Mutations in a minibinder against methionine sulfoxide reductase MsrA

The target was the bacterial peptide methionine sulfoxide reductase MsrA.

Target sequence: MSNEANQDRKAGLQTATFACGCFWGVESKFQQMEGVISTDVGYTGGTTESPTYKSVCGGGTGHAEAVEIIFDPSQVSYLDLLQRFFNMHDPTDTGDTHGGQYRAAIFYHSTDQEAAARQFAQQIQASYGRAVTTQIAPAVTFFRAEEYHQDYYKKNGGSFC

Starting binder sequence: QSASERELARLRRRFEAFVSRYYYRKRRGEKLEITPEDDLLFELAHEFARINGNSRLARRVRRVQGEAYRDAQ

In silico complex, binder last:
Amino acid sequence: MSNEANQDRKAGLQTATFACGCFWGVESKFQQMEGVISTDVGYTGGTTESPTYKSVCGGGTGHAEAVEIIFDPSQVSYLDLLQRFFNMHDPTDTGDTHGGQYRAAIFYHSTDQEAAARQFAQQIQASYGRAVTTQIAPAVTFFRAEEYHQDYYKKNGGSFC
Amino acid sequence: QSASERELARLRRRFEAFVSRYYYRKRRGEKLEITPEDDLLFELAHEFARINGNSRLARRVRRVQGEAYRDAQ
């Protein structure tokens, strides 16, 4: 049910989608930012229609573990989100995953987001001796992961904080 | 030892216990049941290995995850 997404658009909120490893840790890092209204962890960017944690972990689905973020652009900018995204991982590390589930990717929701992501990646490239290999692709169907994956660090006491 | 390093050590011990159970059952031709606790273990073990710069362990965790989860399907 997409009722929450419709409310977010009516309130002037925006959506961003990022992948760069274990989606619990990625979700937690974005949840720490003021202006991030909600998050979902899930699977996207692949070719299968009914991904589960088990099928994605087994490989062959093409899906990445990703976080879909609803944010208030008056409190946090998409550029702020990009900076957090690139600060939480090494964008030159291709990672070894079965089917690329932990790959780094930006799934953009608008031409403005695409331009910002590509420009940001180009600007940071000068800081690295190897290629920044982040996938930059249009957002496609986001498959919300099993409920026990959602808000994992919040539900389990936020012990790392 | 940092809190992150202590957690990685704990997760590594649990991961190695999983590896032992997996190969024991595999050798006997028995299916391994993957539990939500196993899902948690693999996500955290990979994440904490990566955060602590232990890329060899991170790759091994992922490789075992892929093999075990395919076999369990």

All structures and binding outcomes here were computed, and none was checked by experiment.

Trial 1. Q65F replaced a glutamine in binder helix 3 that hydrogen-bonded to target Y53 and lay against target C57. Predicted binding was unchanged, so the starting design remained the running best. F65 found no lasting partner, and the binder shifted, with its F42 reaching target C57 and Y102 while its I34 left target K54. These gains and losses may have cancelled.

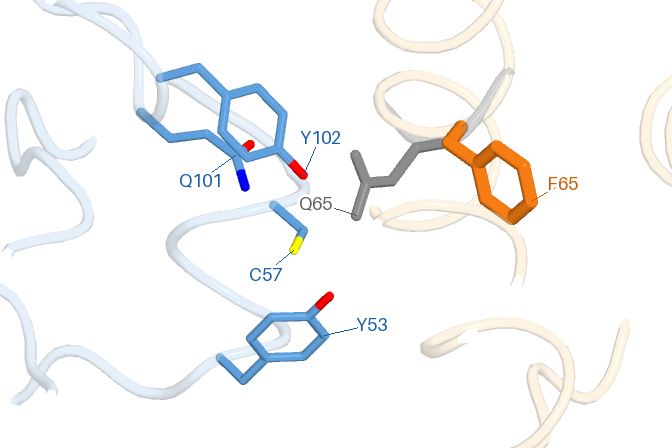
Q65F near target Y53, C57 and Y102, with the old side chain in gray, the new one in orange and target residues in blue. Each close-up shows one of several predicted models, with close polar atoms joined by dashes; only those that persist from model to model count as bonds in the text.

Trial 2. R62Y and Q65I both altered helix 3, where R62 rested on target D96 and Y102, and Q65 met target Y53 and C57. The pair was predicted to be deleterious and was dropped. The binder could no longer be placed reliably on the target, and the blame could not be assigned to either mutation.

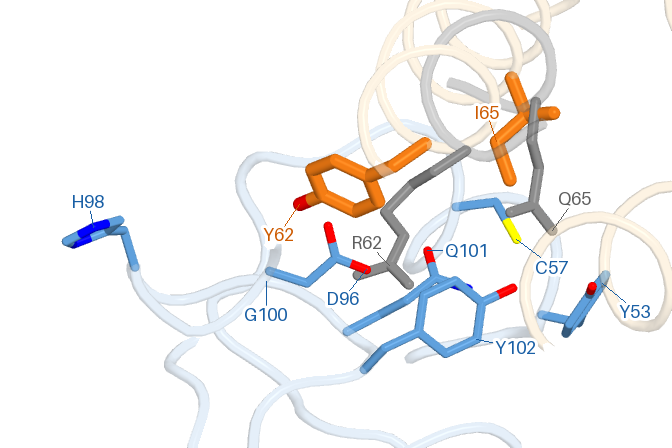
R62Y and Q65I with target Y53, C57, D96 and Y102.

Trial 3. In helix 2, L44Y enlarged a leucine that touched target W24, and E47K reversed the charge of a glutamate beside target C22. Predicted binding was weaker, and neither was kept. No dependable model of the complex emerged, so crowding at W24 and an unsuitable positive charge were only possibilities.

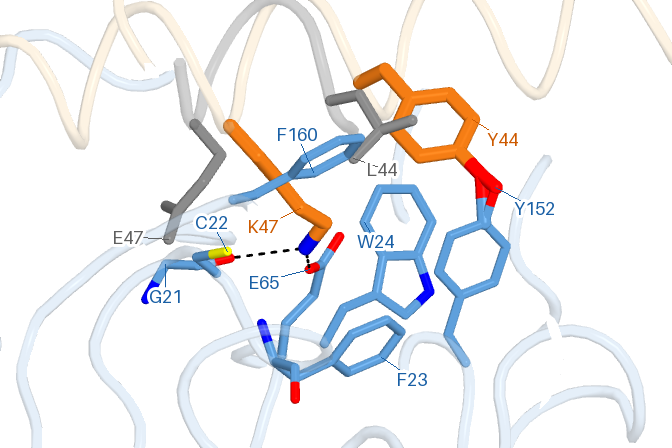
L44Y and E47K with target C22, W24 and F160.

Trial 4. E43D shortened a helix 2 glutamate that sat among target C22, W24 and Y53, hydrogen-bonded to Y53 and lay close to target E65. The mutation was expected to reduce affinity and was discarded. The binder's position became uncertain. Since aspartate keeps the charge but is one methylene shorter, reach probably mattered here.

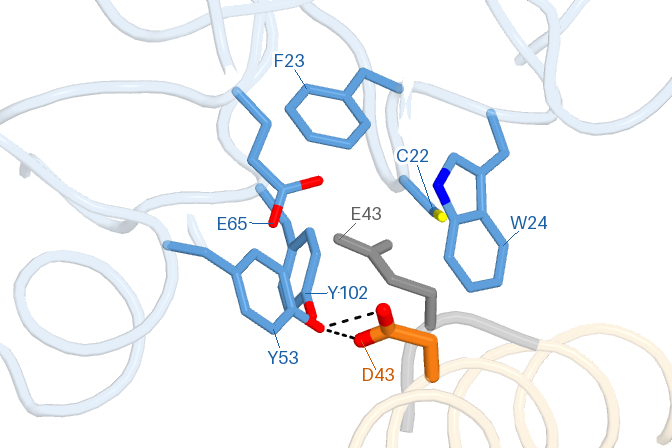
E43D among target C22, W24, Y53 and E65.

Trial 5. R50W put a bulky aromatic ring in place of a helix 2 arginine that lay near the like charge of target K29. Predicted binding was reduced, and the arginine stayed. With no trustworthy bound arrangement, contacts could not explain the loss, though any relief of repulsion was apparently outweighed.

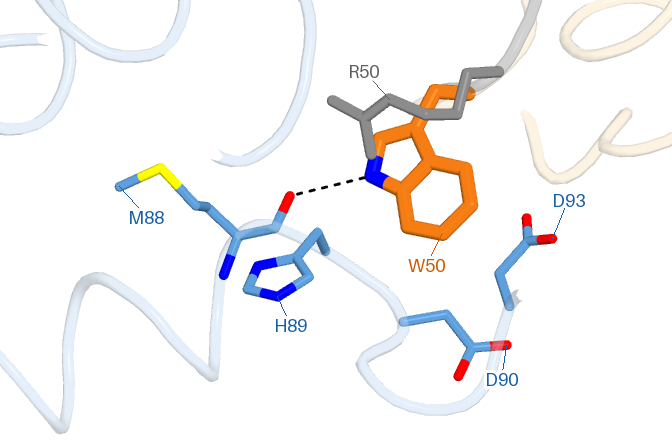
R50W near target H89, D90 and D93.

Trial 6. Q65I, now alone, replaced the glutamine that contacted target Y53 and C57. It was predicted to be deleterious and was not retained. How the binder sat on the target was left unresolved. Phenylalanine had given up the same hydrogen bond at no net cost, so the likelier problem was isoleucine's β-branched shape, which may have fitted this helical site poorly.

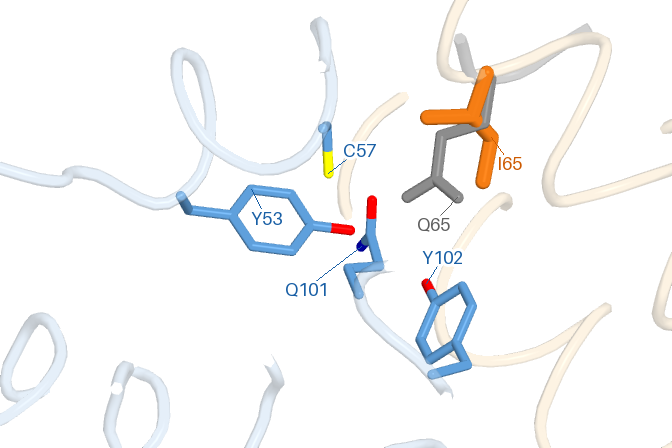
Q65I beside target Y53 and C57.

Trial 7. D39S trimmed a helix 2 aspartate that touched target Y53 and Y148, hydrogen-bonding to both, while R62Y replaced the arginine lying on target D96 and Y102. Together they gave weaker predicted binding, leaving the starting design as the running best. The modelled complex was too uncertain to read. Loss of the aspartate's bond to Y148 was a plausible cause, but the tyrosine could also have contributed.

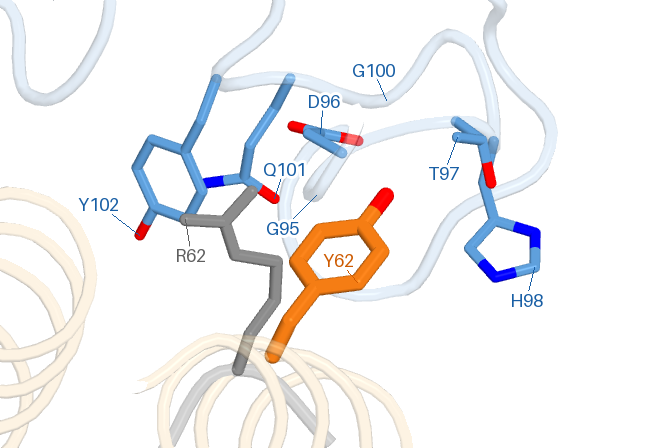
R62Y with target D96, H98 and Y102.

Trial 8. P36E exchanged the proline at the start of helix 2, which leaned on target Y148, for glutamate. Predicted binding was greatly improved, and this design became the running best. E36 still touched Y148, and binder E43 gained a contact with target Y102. So small a change in contacts hardly explained the gain. Glutamate may have helped the helix settle against the target, since it frees the backbone from the proline ring and its charge suits a helix N-terminus.

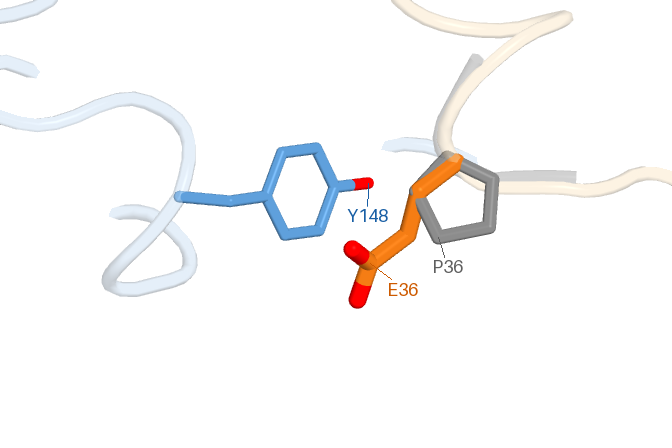
P36E next to target Y148.

Trial 9. T35S changed a loop threonine that only grazed target K54, and Q65N shortened the glutamine contacting target Y53 and C57. The combination was predicted to be neutral and was not carried forward. S35 remained marginal, N65 scarcely reached Y53 and C57, and binder E43 gained a backbone hydrogen bond with Y53. The hydrogen bond from position 65 again appeared dispensable, or at least replaceable.

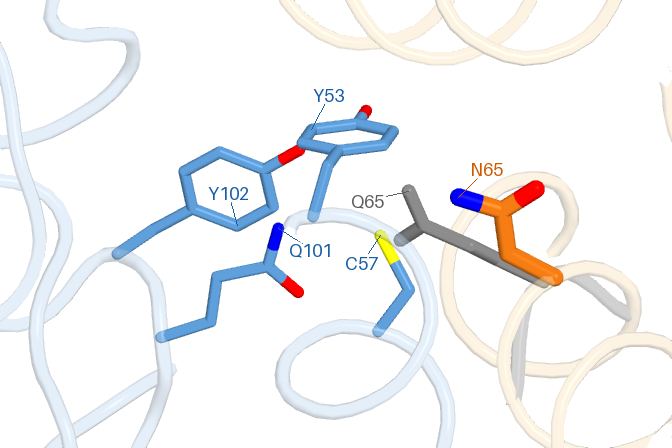
Q65N beside target Y53 and C57.

Trial 10. R62L substituted leucine for the helix 3 arginine, which in the running best lay against target Y102. Predicted binding was much stronger, and the mutation joined P36E in the running best. L62 nestled against target D96, H98 and Y102. Binder E43 left Y102 but gained hydrogen bonds involving backbone atoms with target F23 and Y53. A compact nonpolar side chain probably suited the Y102 ring better than a long, charged one.

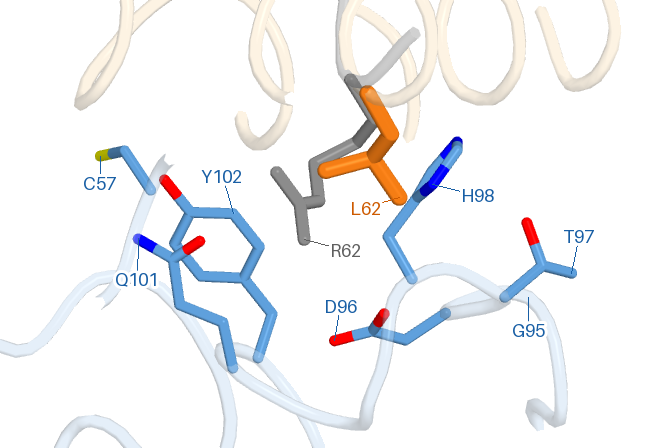
R62L with target D96, H98 and Y102.

Trial 11. In helix 2, L44A shrank the leucine on target W24, and R50H replaced an arginine that by then formed a salt bridge with target D93. The pair was expected to enhance affinity, and both mutations entered the running best. A44 still touched W24, H50 only brushed D93, and binder E43 moved from target F23 back to Y102. Smaller side chains may have let the helix seat more comfortably despite the lost salt bridge, but neither mutation could be credited alone.

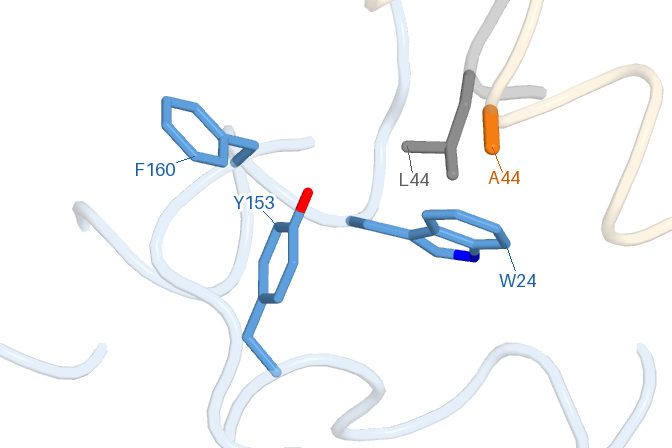
L44A near target W24, Y153 and F160.

Trial 12. L62P placed proline within helix 3, where leucine rested on target Y102. Predicted binding was reduced, so the leucine was kept. P62 hardly reached Y102, and binder E43 lost that ring too. New hydrogen bonds from binder E47 to target Y153 and from binder Q65 to target Y53 evidently did not compensate. Proline lacks a backbone NH and probably disturbed the helix as well as thinning the packing.

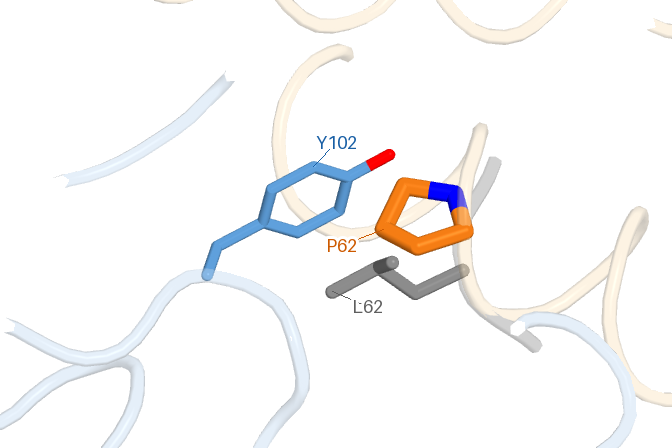
L62P next to target Y102.

Trial 13. Y69H put a smaller ring in place of the helix 3 tyrosine that spanned target Y53, K54 and C57. The change was predicted to be deleterious and was rejected. H69 kept K54 and C57 but lost Y53, and binder D39 parted from target Y148, although new contacts formed with target D96. The larger ring probably helped hold the binder across this patch.

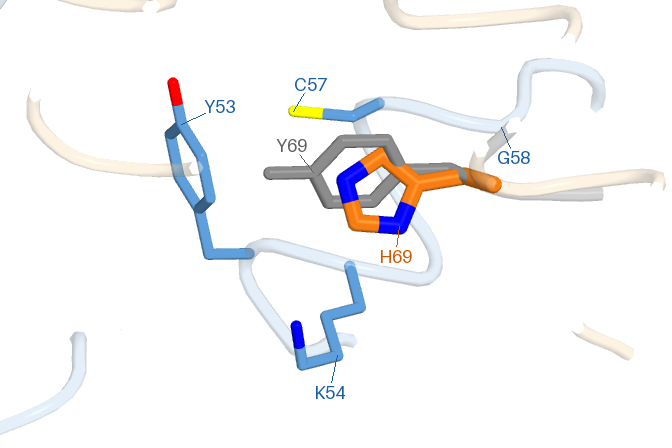
Y69H with target Y53, K54 and C57.

Trial 14. S4A altered a helix 1 serine that had no persistent contact with the target. Predicted binding was unchanged, and the running best stood. Alanine made no such contact either, consistent with a position outside the interface.

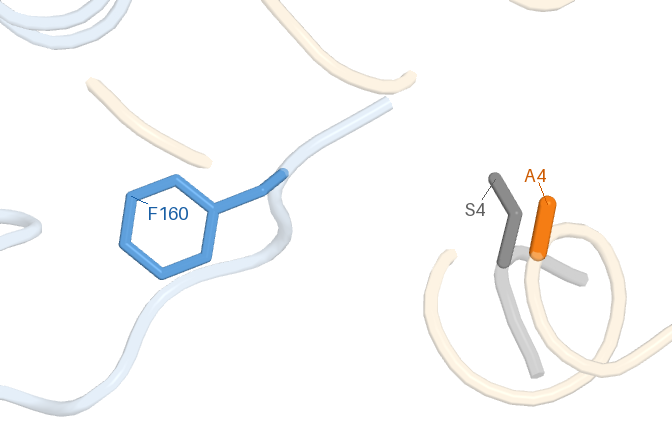
S4A shown with target F160.

Trial 15. E43R reversed the charge of the glutamate lodged among target C22, W24, Y53 and Y102, near target E65, and E47F replaced the glutamate touching C22. Predicted binding was far weaker, and both were discarded. R43 formed a salt bridge with E65 and kept hydrogen bonds to Y53 and Y102, while F47 met target F160 and C161. However, binder I34 and D39 both lost target K54, and D39 lost its backbone hydrogen bond with Y53. The attractive local contacts may have come at the cost of this neighboring anchor, though the two mutations were not separated.

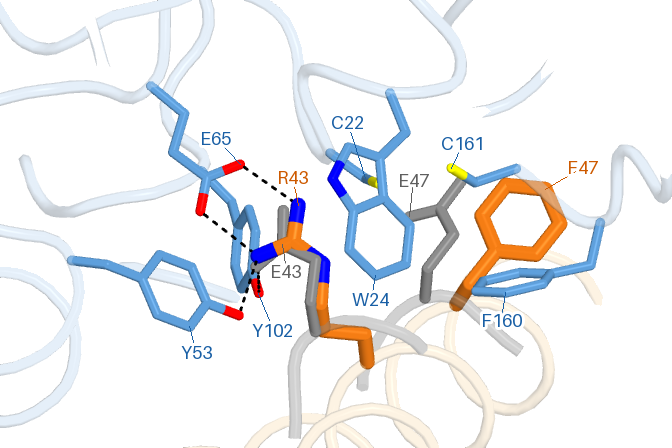
E43R and E47F with target C22, W24, Y53, E65 and F160.

Trial 16. R70S shortened a helix 3 arginine that touched target G58 and hydrogen-bonded to its backbone. The mutation was predicted to be neutral and was not adopted. S70 made only a glancing contact with G58, suggesting that the hydrogen bond contributed little, as is common where water competes.

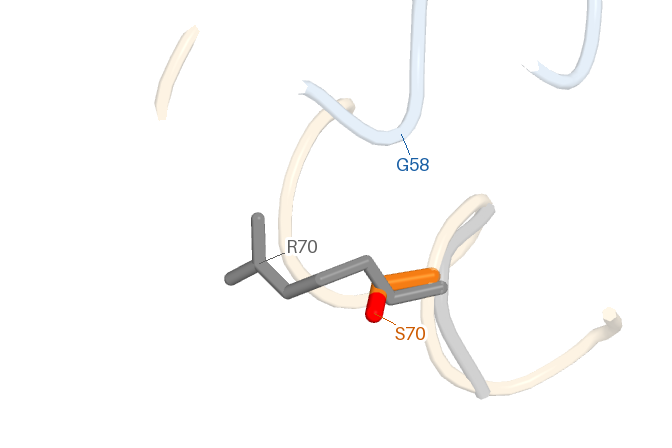
R70S next to target G58.

Trial 17. Q65N shortened the glutamine resting on target C57, and R70Q replaced the arginine bonded to the backbone of target G58. The pair was expected to reduce affinity and was dropped. Both new residues preserved those contacts, but binder D39 lost its backbone hydrogen bond with target Y53. Each position had tolerated change before, and the local contacts did not explain the result; a small displacement of the binder was possible.

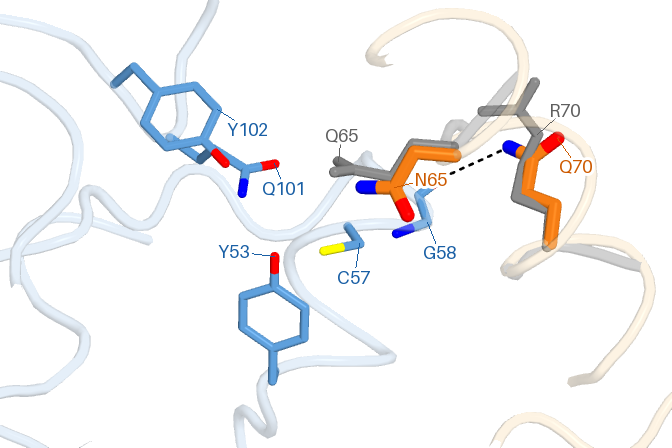
Q65N and R70Q with target Y53, C57 and G58.

The best design overall came from trial 11 and carried P36E, L44A, R50H and R62L. Its interface was modelled with confidence, and its predicted binding was far stronger than that of the starting design.

Final binder sequence: QSASERELARLRRRFEAFVSRYYYRKRRGEKLEITEEDDLLFEAAHEFAHINGNSRLARRVLRVQGEAYRDAQ

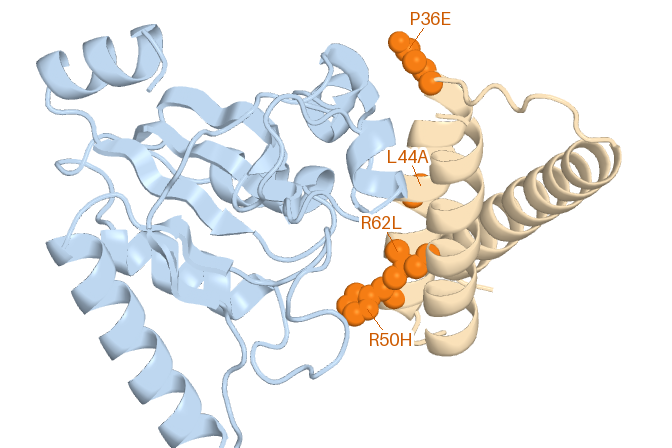
The final complex, with the target in pale blue, the binder in pale orange and side chains that differ from the start as orange spheres.

The predictions favored a binder that laid helix 2 across the target's aromatic residues. Binder D39 engaged target Y53, K54 and Y148, binder L40 offered a nonpolar surface to target W24, Y148 and Y152, and a full-length glutamate at 43 reached target Y53 and Y102. On helix 3, they favored tyrosine at 69 against target Y53, K54 and C57. The clearest predicted gains came from glutamate instead of proline at 36 and from nonpolar leucine at 62 against target Y102, while the smaller A44 and H50 were favored as a pair. Binder positions 4, 35, 65 and 70 tolerated some substitutions without benefit.

The predictions disfavored aspartate at 43, tryptophan at 50, proline at 62, isoleucine at 65 and histidine at 69. They also went against L44Y with E47K, D39S with R62Y, Q65N with R70Q and, most strongly, E43R with E47F. On the whole, they favored keeping the binder's hold around target Y53, K54, Y102 and Y148 over adding a salt bridge or hydrogen bond elsewhere.